# Swapping residues in a minibinder against a heme-binding protein

The target is a heme-binding protein from Paenibacillus montanisoli.

Target sequence: MSLTLAKHLLAASVHKAVLMGLRCDIAIADEGGNMVAFYRMDQARAGDIEVSQNKAWSSVALKMPTSVIAQMAQPGGDAYGINTTNNGRVVILGGGIPLRSRNKVIGGVGVSGGTSAQDAEVADAAVQAFHYLASHAT

Starting binder: MRLVYIEGYGFDPFNEDPDEGIIFDRTGRMHLLPRAEFRERVRAAGLDPDEVERAVEEERRALA

The two are predicted to dock like this:
Amino acid sequence: MSLTLAKHLLAASVHKAVLMGLRCDIAIADEGGNMVAFYRMDQARAGDIEVSQNKAWSSVALKMPTSVIAQMAQPGGDAYGINTTNNGRVVILGGGIPLRSRNKVIGGVGVSGGTSAQDAEVADAAVQAFHYLASHAT
Amino acid sequence: MRLVYIEGYGFDPFNEDPDEGIIFDRTGRMHLLPRAEFRERVRAAGLDPDEVERAVEEERRALA
């Protein structure tokens, strides 16, 4: 994950959020779950800052969308209670998506500002931009 | 960070190649285009490609 690539992904998610009438916090992480870039839209809630960053981190650390983590974390699920681990850093809300290259997680995007479904849509715009750019890099 | 938005279209200021342009359309899809094709797409959207390119350049300079 380069800063240049992360900036393009942020642009995609910010544009999608604008189209949806949302004010989001948007985070891009590398393959180690470290923040590469972060963008807080004007009027985005301060409470969504850490949530967006932890969604990006969670998707990288667990190698799956945070919506999938949330499903697994339901009572009786194999990941029930996972949100209490890592000092509460694991987010069980949609809006975090890992970025894959050649079936390897190389980063993640995290979005917070709408409903979990809306956050996932905004994050998906970054995922689509990532795959679009990868297909045009050859 | 400030992105360029005009009438529901997004324009990425982070593209460093002067022979290409990036447009986000009103459905949220990214298009990486050769400059001539980028300018035609901007025109087809009802926008002035010279004004768009000036706004993108201004934002890119502010980010440098």

All structures and binding effects described here are computed, and only experiments could confirm them.

## Variant 1: F14L

With F14L, computed binding goes down from that of the starting design. The binder's Phe14 sits in a loop and rests against target Lys7, whereas the leucine variant cannot be placed reliably on the target. There are no new contacts to interpret, and the starting design remains the running best.

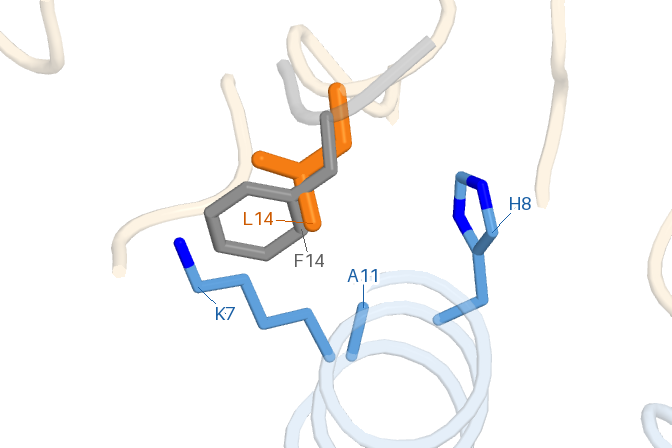
F14L beside target Lys7, His8 and Ala11, with the old side chain in gray, the new one in orange and target residues in blue. The close-ups each come from a single predicted structure, whose polar contacts are dashed; the description keeps to bonds found in a majority of the models.

## Variant 2: G10L

The swap G10L sends computed binding down. Gly10, in the binder's second strand, just grazes target His15, and with leucine the predicted arrangement becomes uncertain. Glycine has no side chain, so it may permit a close approach that leucine obstructs. Gly10 stays.

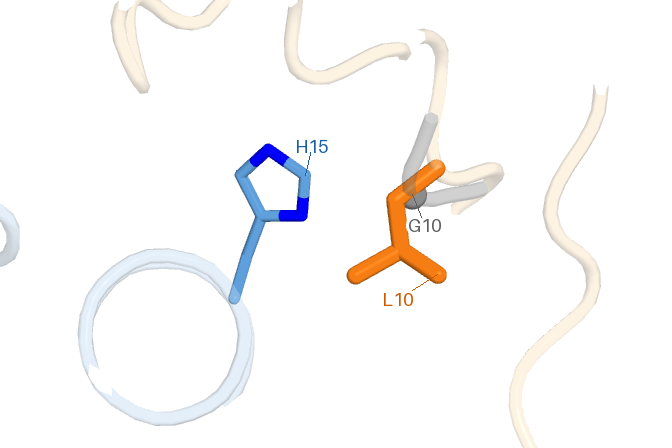
G10L beside target His15.

## Variant 3: G28R

For G28R, computed binding goes down. Gly28, in the binder's fourth strand, lightly touches target His15 and Leu19, while the arginine variant finds no dependable binding position. A long side chain may lack room so near the target helix. The swap is dropped.

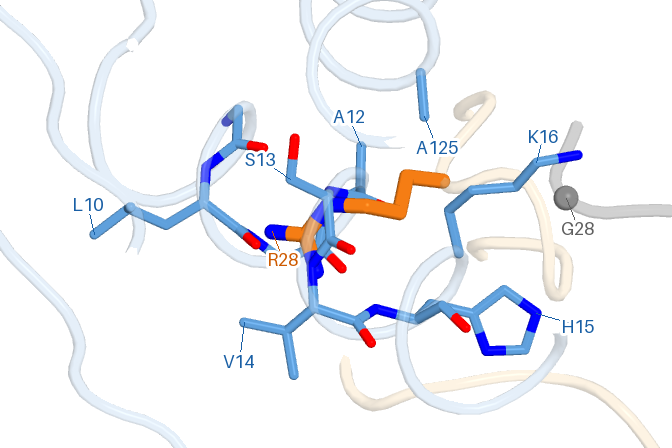
G28R laid onto the earlier design's pose, with target Leu9 through Lys16 and Ala125.

## Variant 4: D12Y

D12Y takes computed binding down. Asp12, in the binder's second strand, forms a hydrogen bond with target His8. Tyrosine leaves the complex without a trustworthy structure, possibly because its ring is too bulky for the site. The starting design is still the running best.

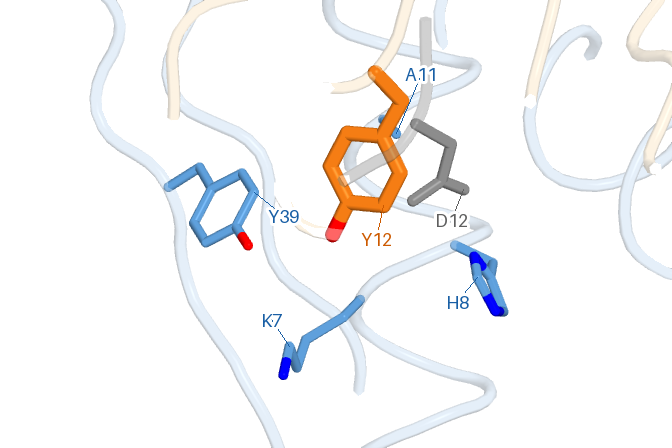
D12Y among target Lys7, His8, Ala11 and Tyr39.

## Variant 5: L32R

After L32R, computed binding is about the same. Leu32, in the binder's fourth strand, lies against target Tyr132 and forms a backbone hydrogen bond with it. Arginine keeps that bond, leans on target Leu133 instead and adds a hydrogen bond to the backbone of target His136. The exchange appears roughly even, and Leu32 stays.

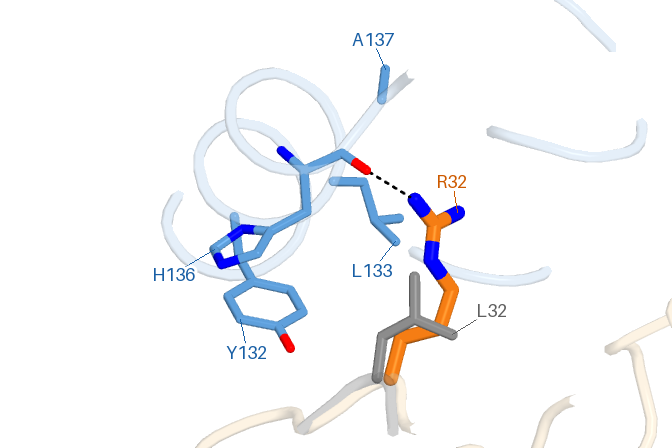
L32R with target Tyr132, Leu133, His136 and Ala137.

## Variant 6: Y5M

With Y5M, computed binding goes up sharply. Tyr5, in the binder's first strand, presses against target His15 and Val18, and methionine keeps both partners. The difference lies nearby, where target His15 loses its hydrogen bond to the backbone of binder Asp25 and gains bonds to the backbones of binder Gly8 and Gly10.

Methionine is slimmer and more flexible than tyrosine, so it may let the binder settle around the histidine while still covering the nonpolar valine. A swap can thus matter even when its own partners stay the same. This variant becomes the running best.

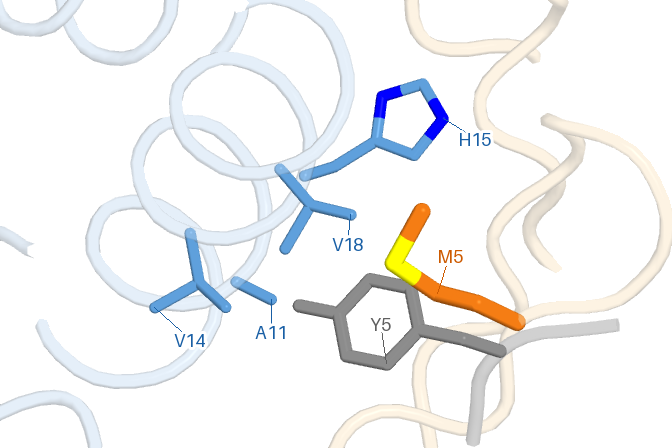
Y5M with target Ala11, Val14, His15 and Val18.

## Variant 7: L3V and L32M

When L3V and L32M are made together, computed binding goes down. In the running best, the binder's loop residue Leu3 touches target Ala11, Val14 and His15, but the shorter valine misses His15. Binder Met32 preserves both the packing and the backbone hydrogen bond with target Tyr132. Lost reach at position 3 is a plausible cause, though the two effects cannot be separated. Neither swap is kept.

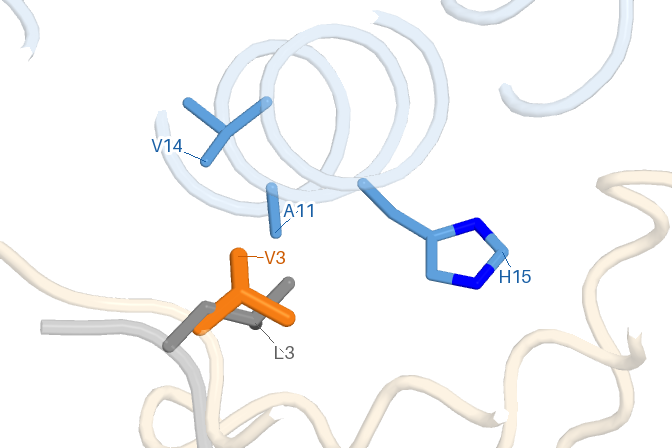
L3V with target Ala11, Val14 and His15.

## Variant 8: L3I and L32V

Pairing L3I with L32V brings computed binding down. Binder Ile3 still meets target Ala11, Val14 and His15, and binder Val32 retains both interactions with target Tyr132, so the contacts do not explain the decline. Both new side chains branch closer to the backbone than leucine does, which might alter the fit. Both leucines stay.

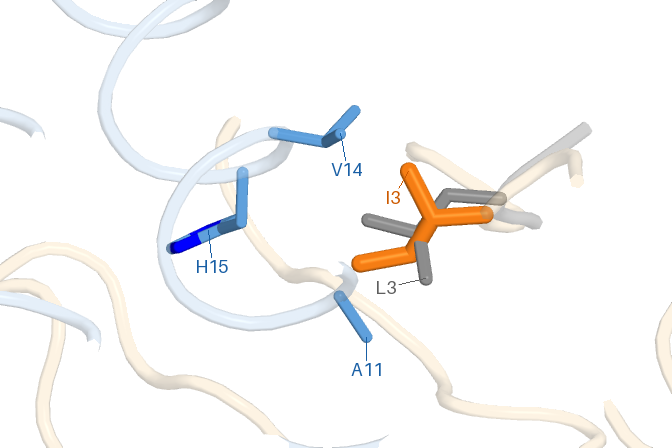
L3I with target Ala11, Val14 and His15.

## Variant 9: D12S

D12S moves computed binding up. The binder gives up the hydrogen bond from Asp12 to target His8, and its new serine only brushes target Ala11. Meanwhile, binder Glu16 comes to rest against target Thr4.

A charged group pays a price for shedding water at an interface, and the aspartate's bond may not have repaid it. The small, neutral serine may also let the neighboring loop sit better. The running best now carries Y5M and D12S.

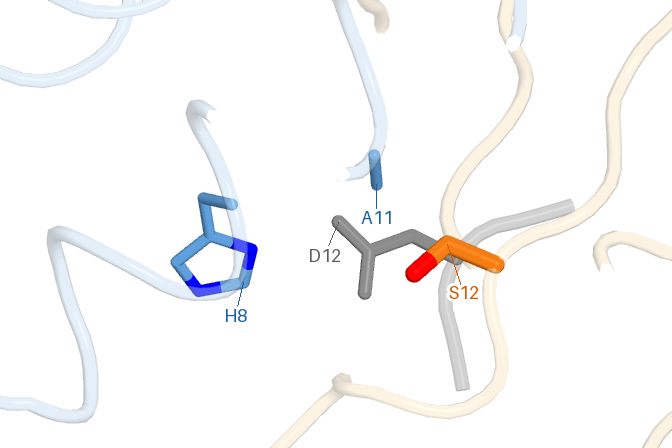
D12S near target His8 and Ala11.

## Variant 10: G10S

With G10S, computed binding goes down steeply. Binder Ser10 both packs against target His15 and forms a hydrogen bond with it, which looks attractive in isolation. However, the backbone bond from binder Gly8 to that histidine disappears, as does the packing of binder Leu32 against target Tyr132. Even a small side chain seems to disturb the close fit here, in line with G10L. Glycine is retained.

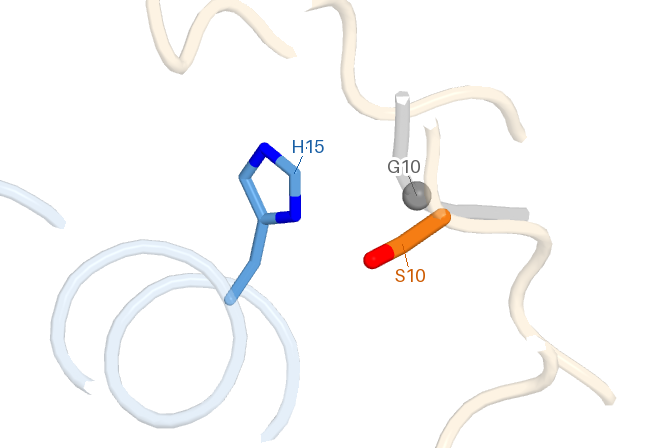
G10S beside target His15.

## Variant 11: F14V

F14V leaves computed binding essentially level. Binder Phe14 now lies against target Lys7 and Ala11. Valine touches Lys7 and His8 instead, and binder Glu16 loses its packing with target Thr4. The ring appears dispensable in this design, although the contacts do not explain why leucine fared poorly in the starting one. Phe14 stays.

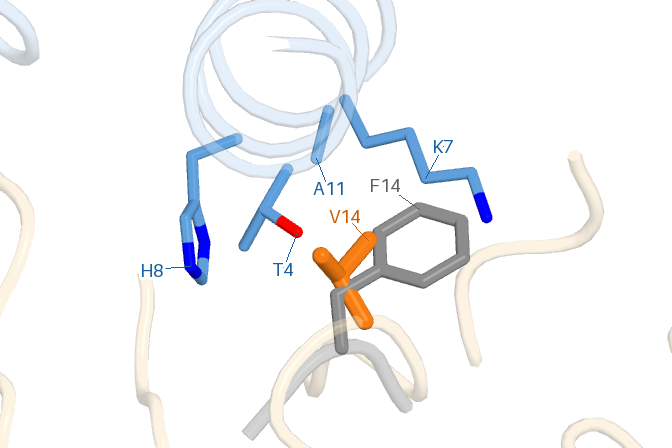
F14V with target Thr4, Lys7, His8 and Ala11.

## Variant 12: G10S and F14W

Combining G10S with F14W sends computed binding down. Binder Trp14 keeps phenylalanine's partners, target Lys7 and Ala11. Binder Ser10 again bonds to and presses on target His15, which loses its packing with binder Met5 and its backbone bond with binder Gly8. Since G10S is harmful alone, it is the likelier cause. The running best is unchanged.

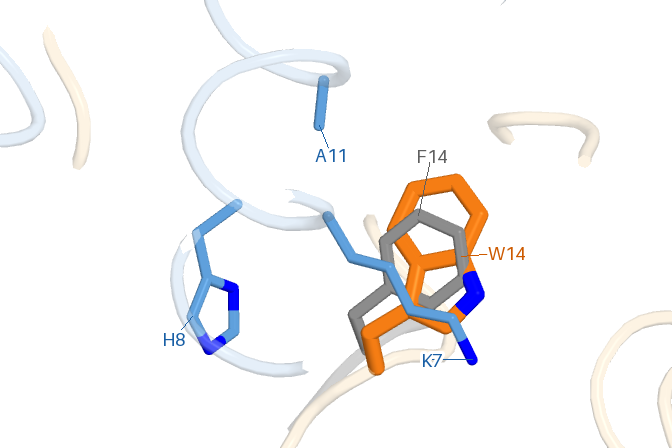
F14W with target Lys7, His8 and Ala11.

## Variant 13: R2L and I6F

With R2L and I6F together, computed binding goes up. Arg2, in the binder's opening loop, forms a salt bridge with target Asp42, whereas leucine nestles against target Leu10 and Tyr39. Binder Met1 leaves those two residues, giving up its backbone hydrogen bond to Tyr39, and moves onto target Val18. Position 6, in the binder's first strand, makes no lasting target contact as either isoleucine or phenylalanine.

Covering nonpolar surface may be worth more here than the salt bridge. That points toward R2L, but an indirect contribution from I6F cannot be excluded. Both swaps join the running best.

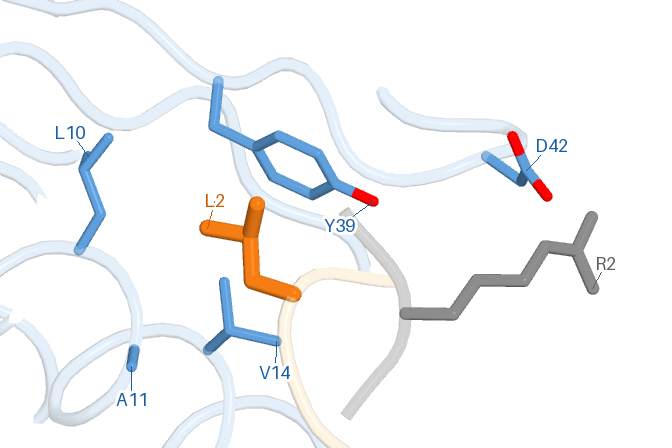
R2L with target Leu10, Ala11, Val14, Tyr39 and Asp42.

## Variant 14: L2N

After L2N, computed binding goes down. Binder Asn2 abandons target Leu10 and Tyr39 and merely skims target Asp42, while binder Met1 slips from target Val18 back to Tyr39. Asparagine is close to leucine in size but polar, which suggests that this site rewards nonpolar character. Leu2 stays.

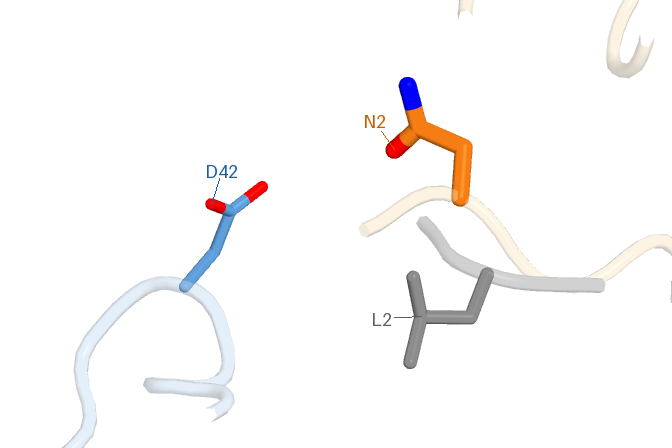
L2N near target Asp42, with the old binder laid onto the new pose.

## Variant 15: L3R

L3R drives computed binding far down. Binder Leu3 lies against target Val14 and His15, but arginine makes only glancing contact with target Asp42. Its neighbors rearrange too: binder Leu2 leaves target Leu10 and Tyr39 for Ala11 and His15, and binder Met1 trades target Val18 for Tyr39. Leu3 seems to be a nonpolar anchor that keeps this segment aligned, and it is retained.

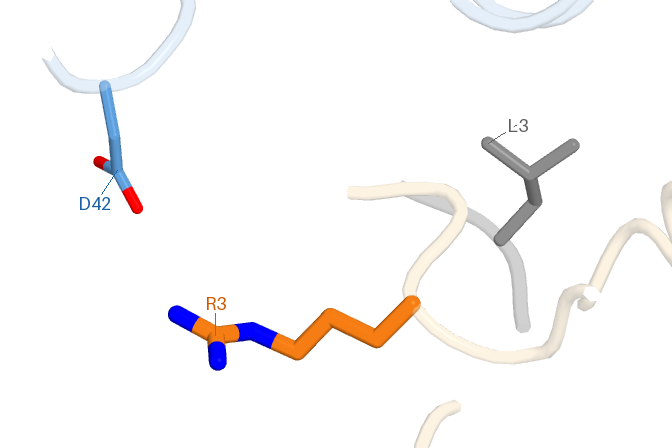
L3R near target Asp42, with the old binder laid onto the new pose.

## Variant 16: M30Y

For M30Y, computed binding goes down by a wide margin. Met30, in the binder's fourth strand, fits among target His8, Ala129, Tyr132 and Leu133. Tyrosine keeps these partners and adds a hydrogen bond to His8 and a backbone hydrogen bond to target Gln128, yet binder Met1 loses its hold on target Val18. The rigid ring may strain a site that flexible methionine fills comfortably, outweighing the added bonds. Met30 stays.

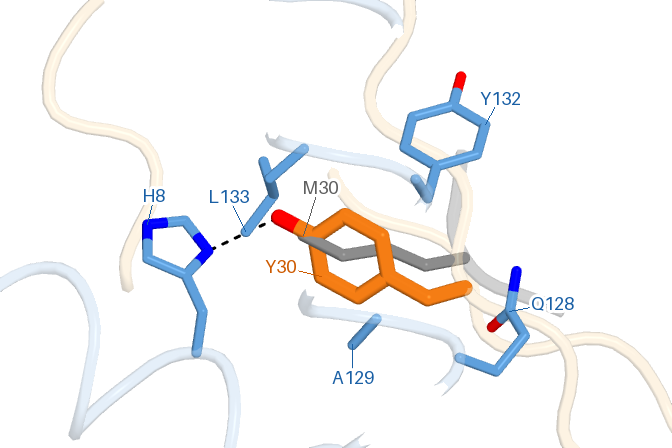
M30Y among target His8, Gln128, Ala129, Tyr132 and Leu133.

## Variant 17: A36E

With A36E, computed binding holds about steady. Position 36 lies in the binder's first helix, where neither alanine nor glutamate consistently touches the target. The new charge probably faces water, and the swap is not carried forward.

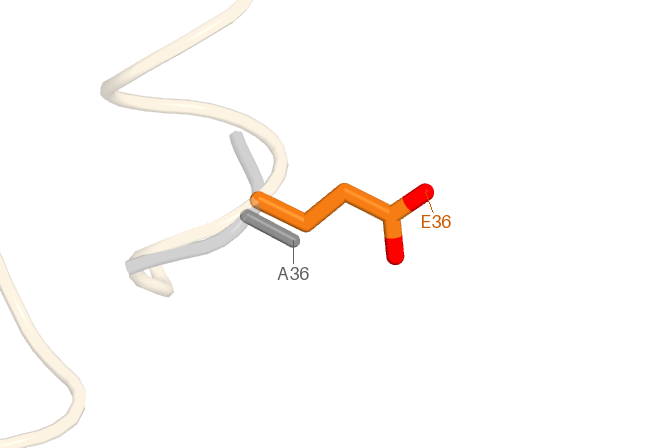
A36E, with no target residue close enough to be drawn.

## Variant 18: S12T and G28Y

Together, S12T and G28Y take computed binding down sharply. Binder Thr12 grazes target Ala11 just as serine does. Binder Tyr28 replaces glycine's faint touch on target His15 with packing against target Lys16 and Leu19, and the binder shifts position. Its Met1 loses target Val18, its Phe14 loses target Ala11, and its Gly10 loses the backbone bond to target His15.

Bulk at position 28 may push the binder out of place, which would also fit G28R, though S12T could contribute. Both swaps are dropped.

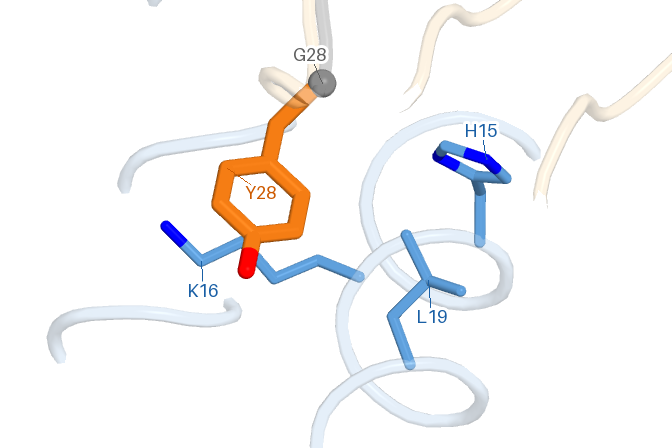
G28Y with target His15, Lys16 and Leu19.

## Variant 19: L2F and R26S

When L2F accompanies R26S, computed binding goes down a long way. Binder Phe2 keeps target Tyr39 but loses Leu10, and binder Met1 comes off target Val18. At the binder's loop position 26, arginine and serine alike only brush target Leu19. A flat ring may suit position 2 less well than leucine does, although R26S may share the cost. Neither swap is kept.

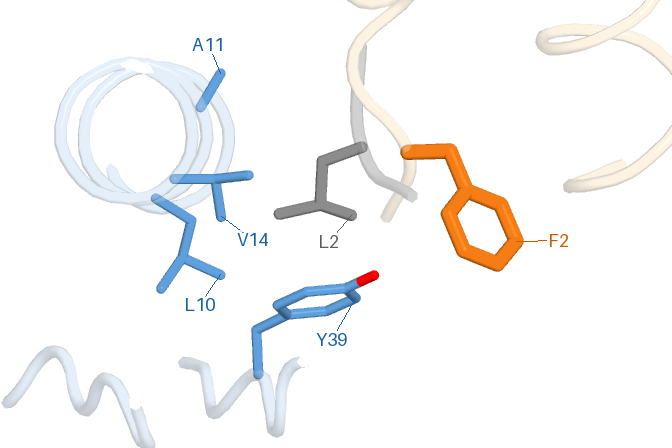
L2F with target Leu10, Ala11, Val14 and Tyr39.

## The resulting design: R2L, Y5M, I6F and D12S

Variant 13 is the best design overall. Its computed binding is far above that of the start, and its interface is predicted with confidence.

Final binder: MLLVMFEGYGFSPFNEDPDEGIIFDRTGRMHLLPRAEFRERVRAAGLDPDEVERAVEEERRALA

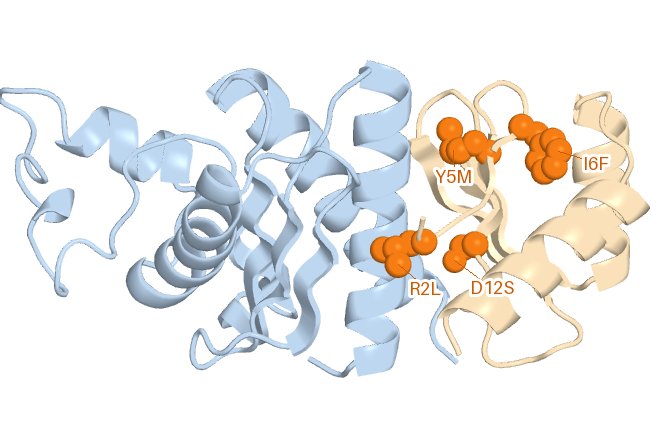
The final complex, with the target in pale blue, the binder in pale orange and the side chains changed by R2L, Y5M, I6F and D12S as orange spheres.

## What this target wants from a binder

The predictions favor nonpolar side chains along the target helix that carries His15. Binder Met1 covers target Val14 and Val18, Leu2 covers Leu10 and nearby Tyr39, Leu3 covers Val14 and His15, and Met5 covers His15 and Val18. Leucine fares best at binder positions 2 and 3, and methionine far outdoes tyrosine at position 5. Binder Phe24, never varied, adds packing against target Ala11, Ala12 and His15.

They also favor a close backbone approach to target His15, which forms hydrogen bonds with binder Gly8 and Gly10. Glycine is preferred at binder positions 10 and 28, and a small, neutral serine at 12. Toward the start of the target helix, binder Glu16 meets target Thr4, and binder Phe14 meets target Lys7 and Ala11, with valine a tolerated alternative. On the target's other contacting helix, the flexible binder Met30 rests on Ala129, Tyr132 and Leu133, while binder position 32 supplies a backbone bond to Tyr132 and accepts leucine or arginine.

The predictions disfavor polar or charged residues at binder positions 2 and 3, added side chains at 10 and 28, and tyrosine at 12 or 30. They also warn against judging a swap by its own new hydrogen bonds, since those can come at the expense of the fit elsewhere.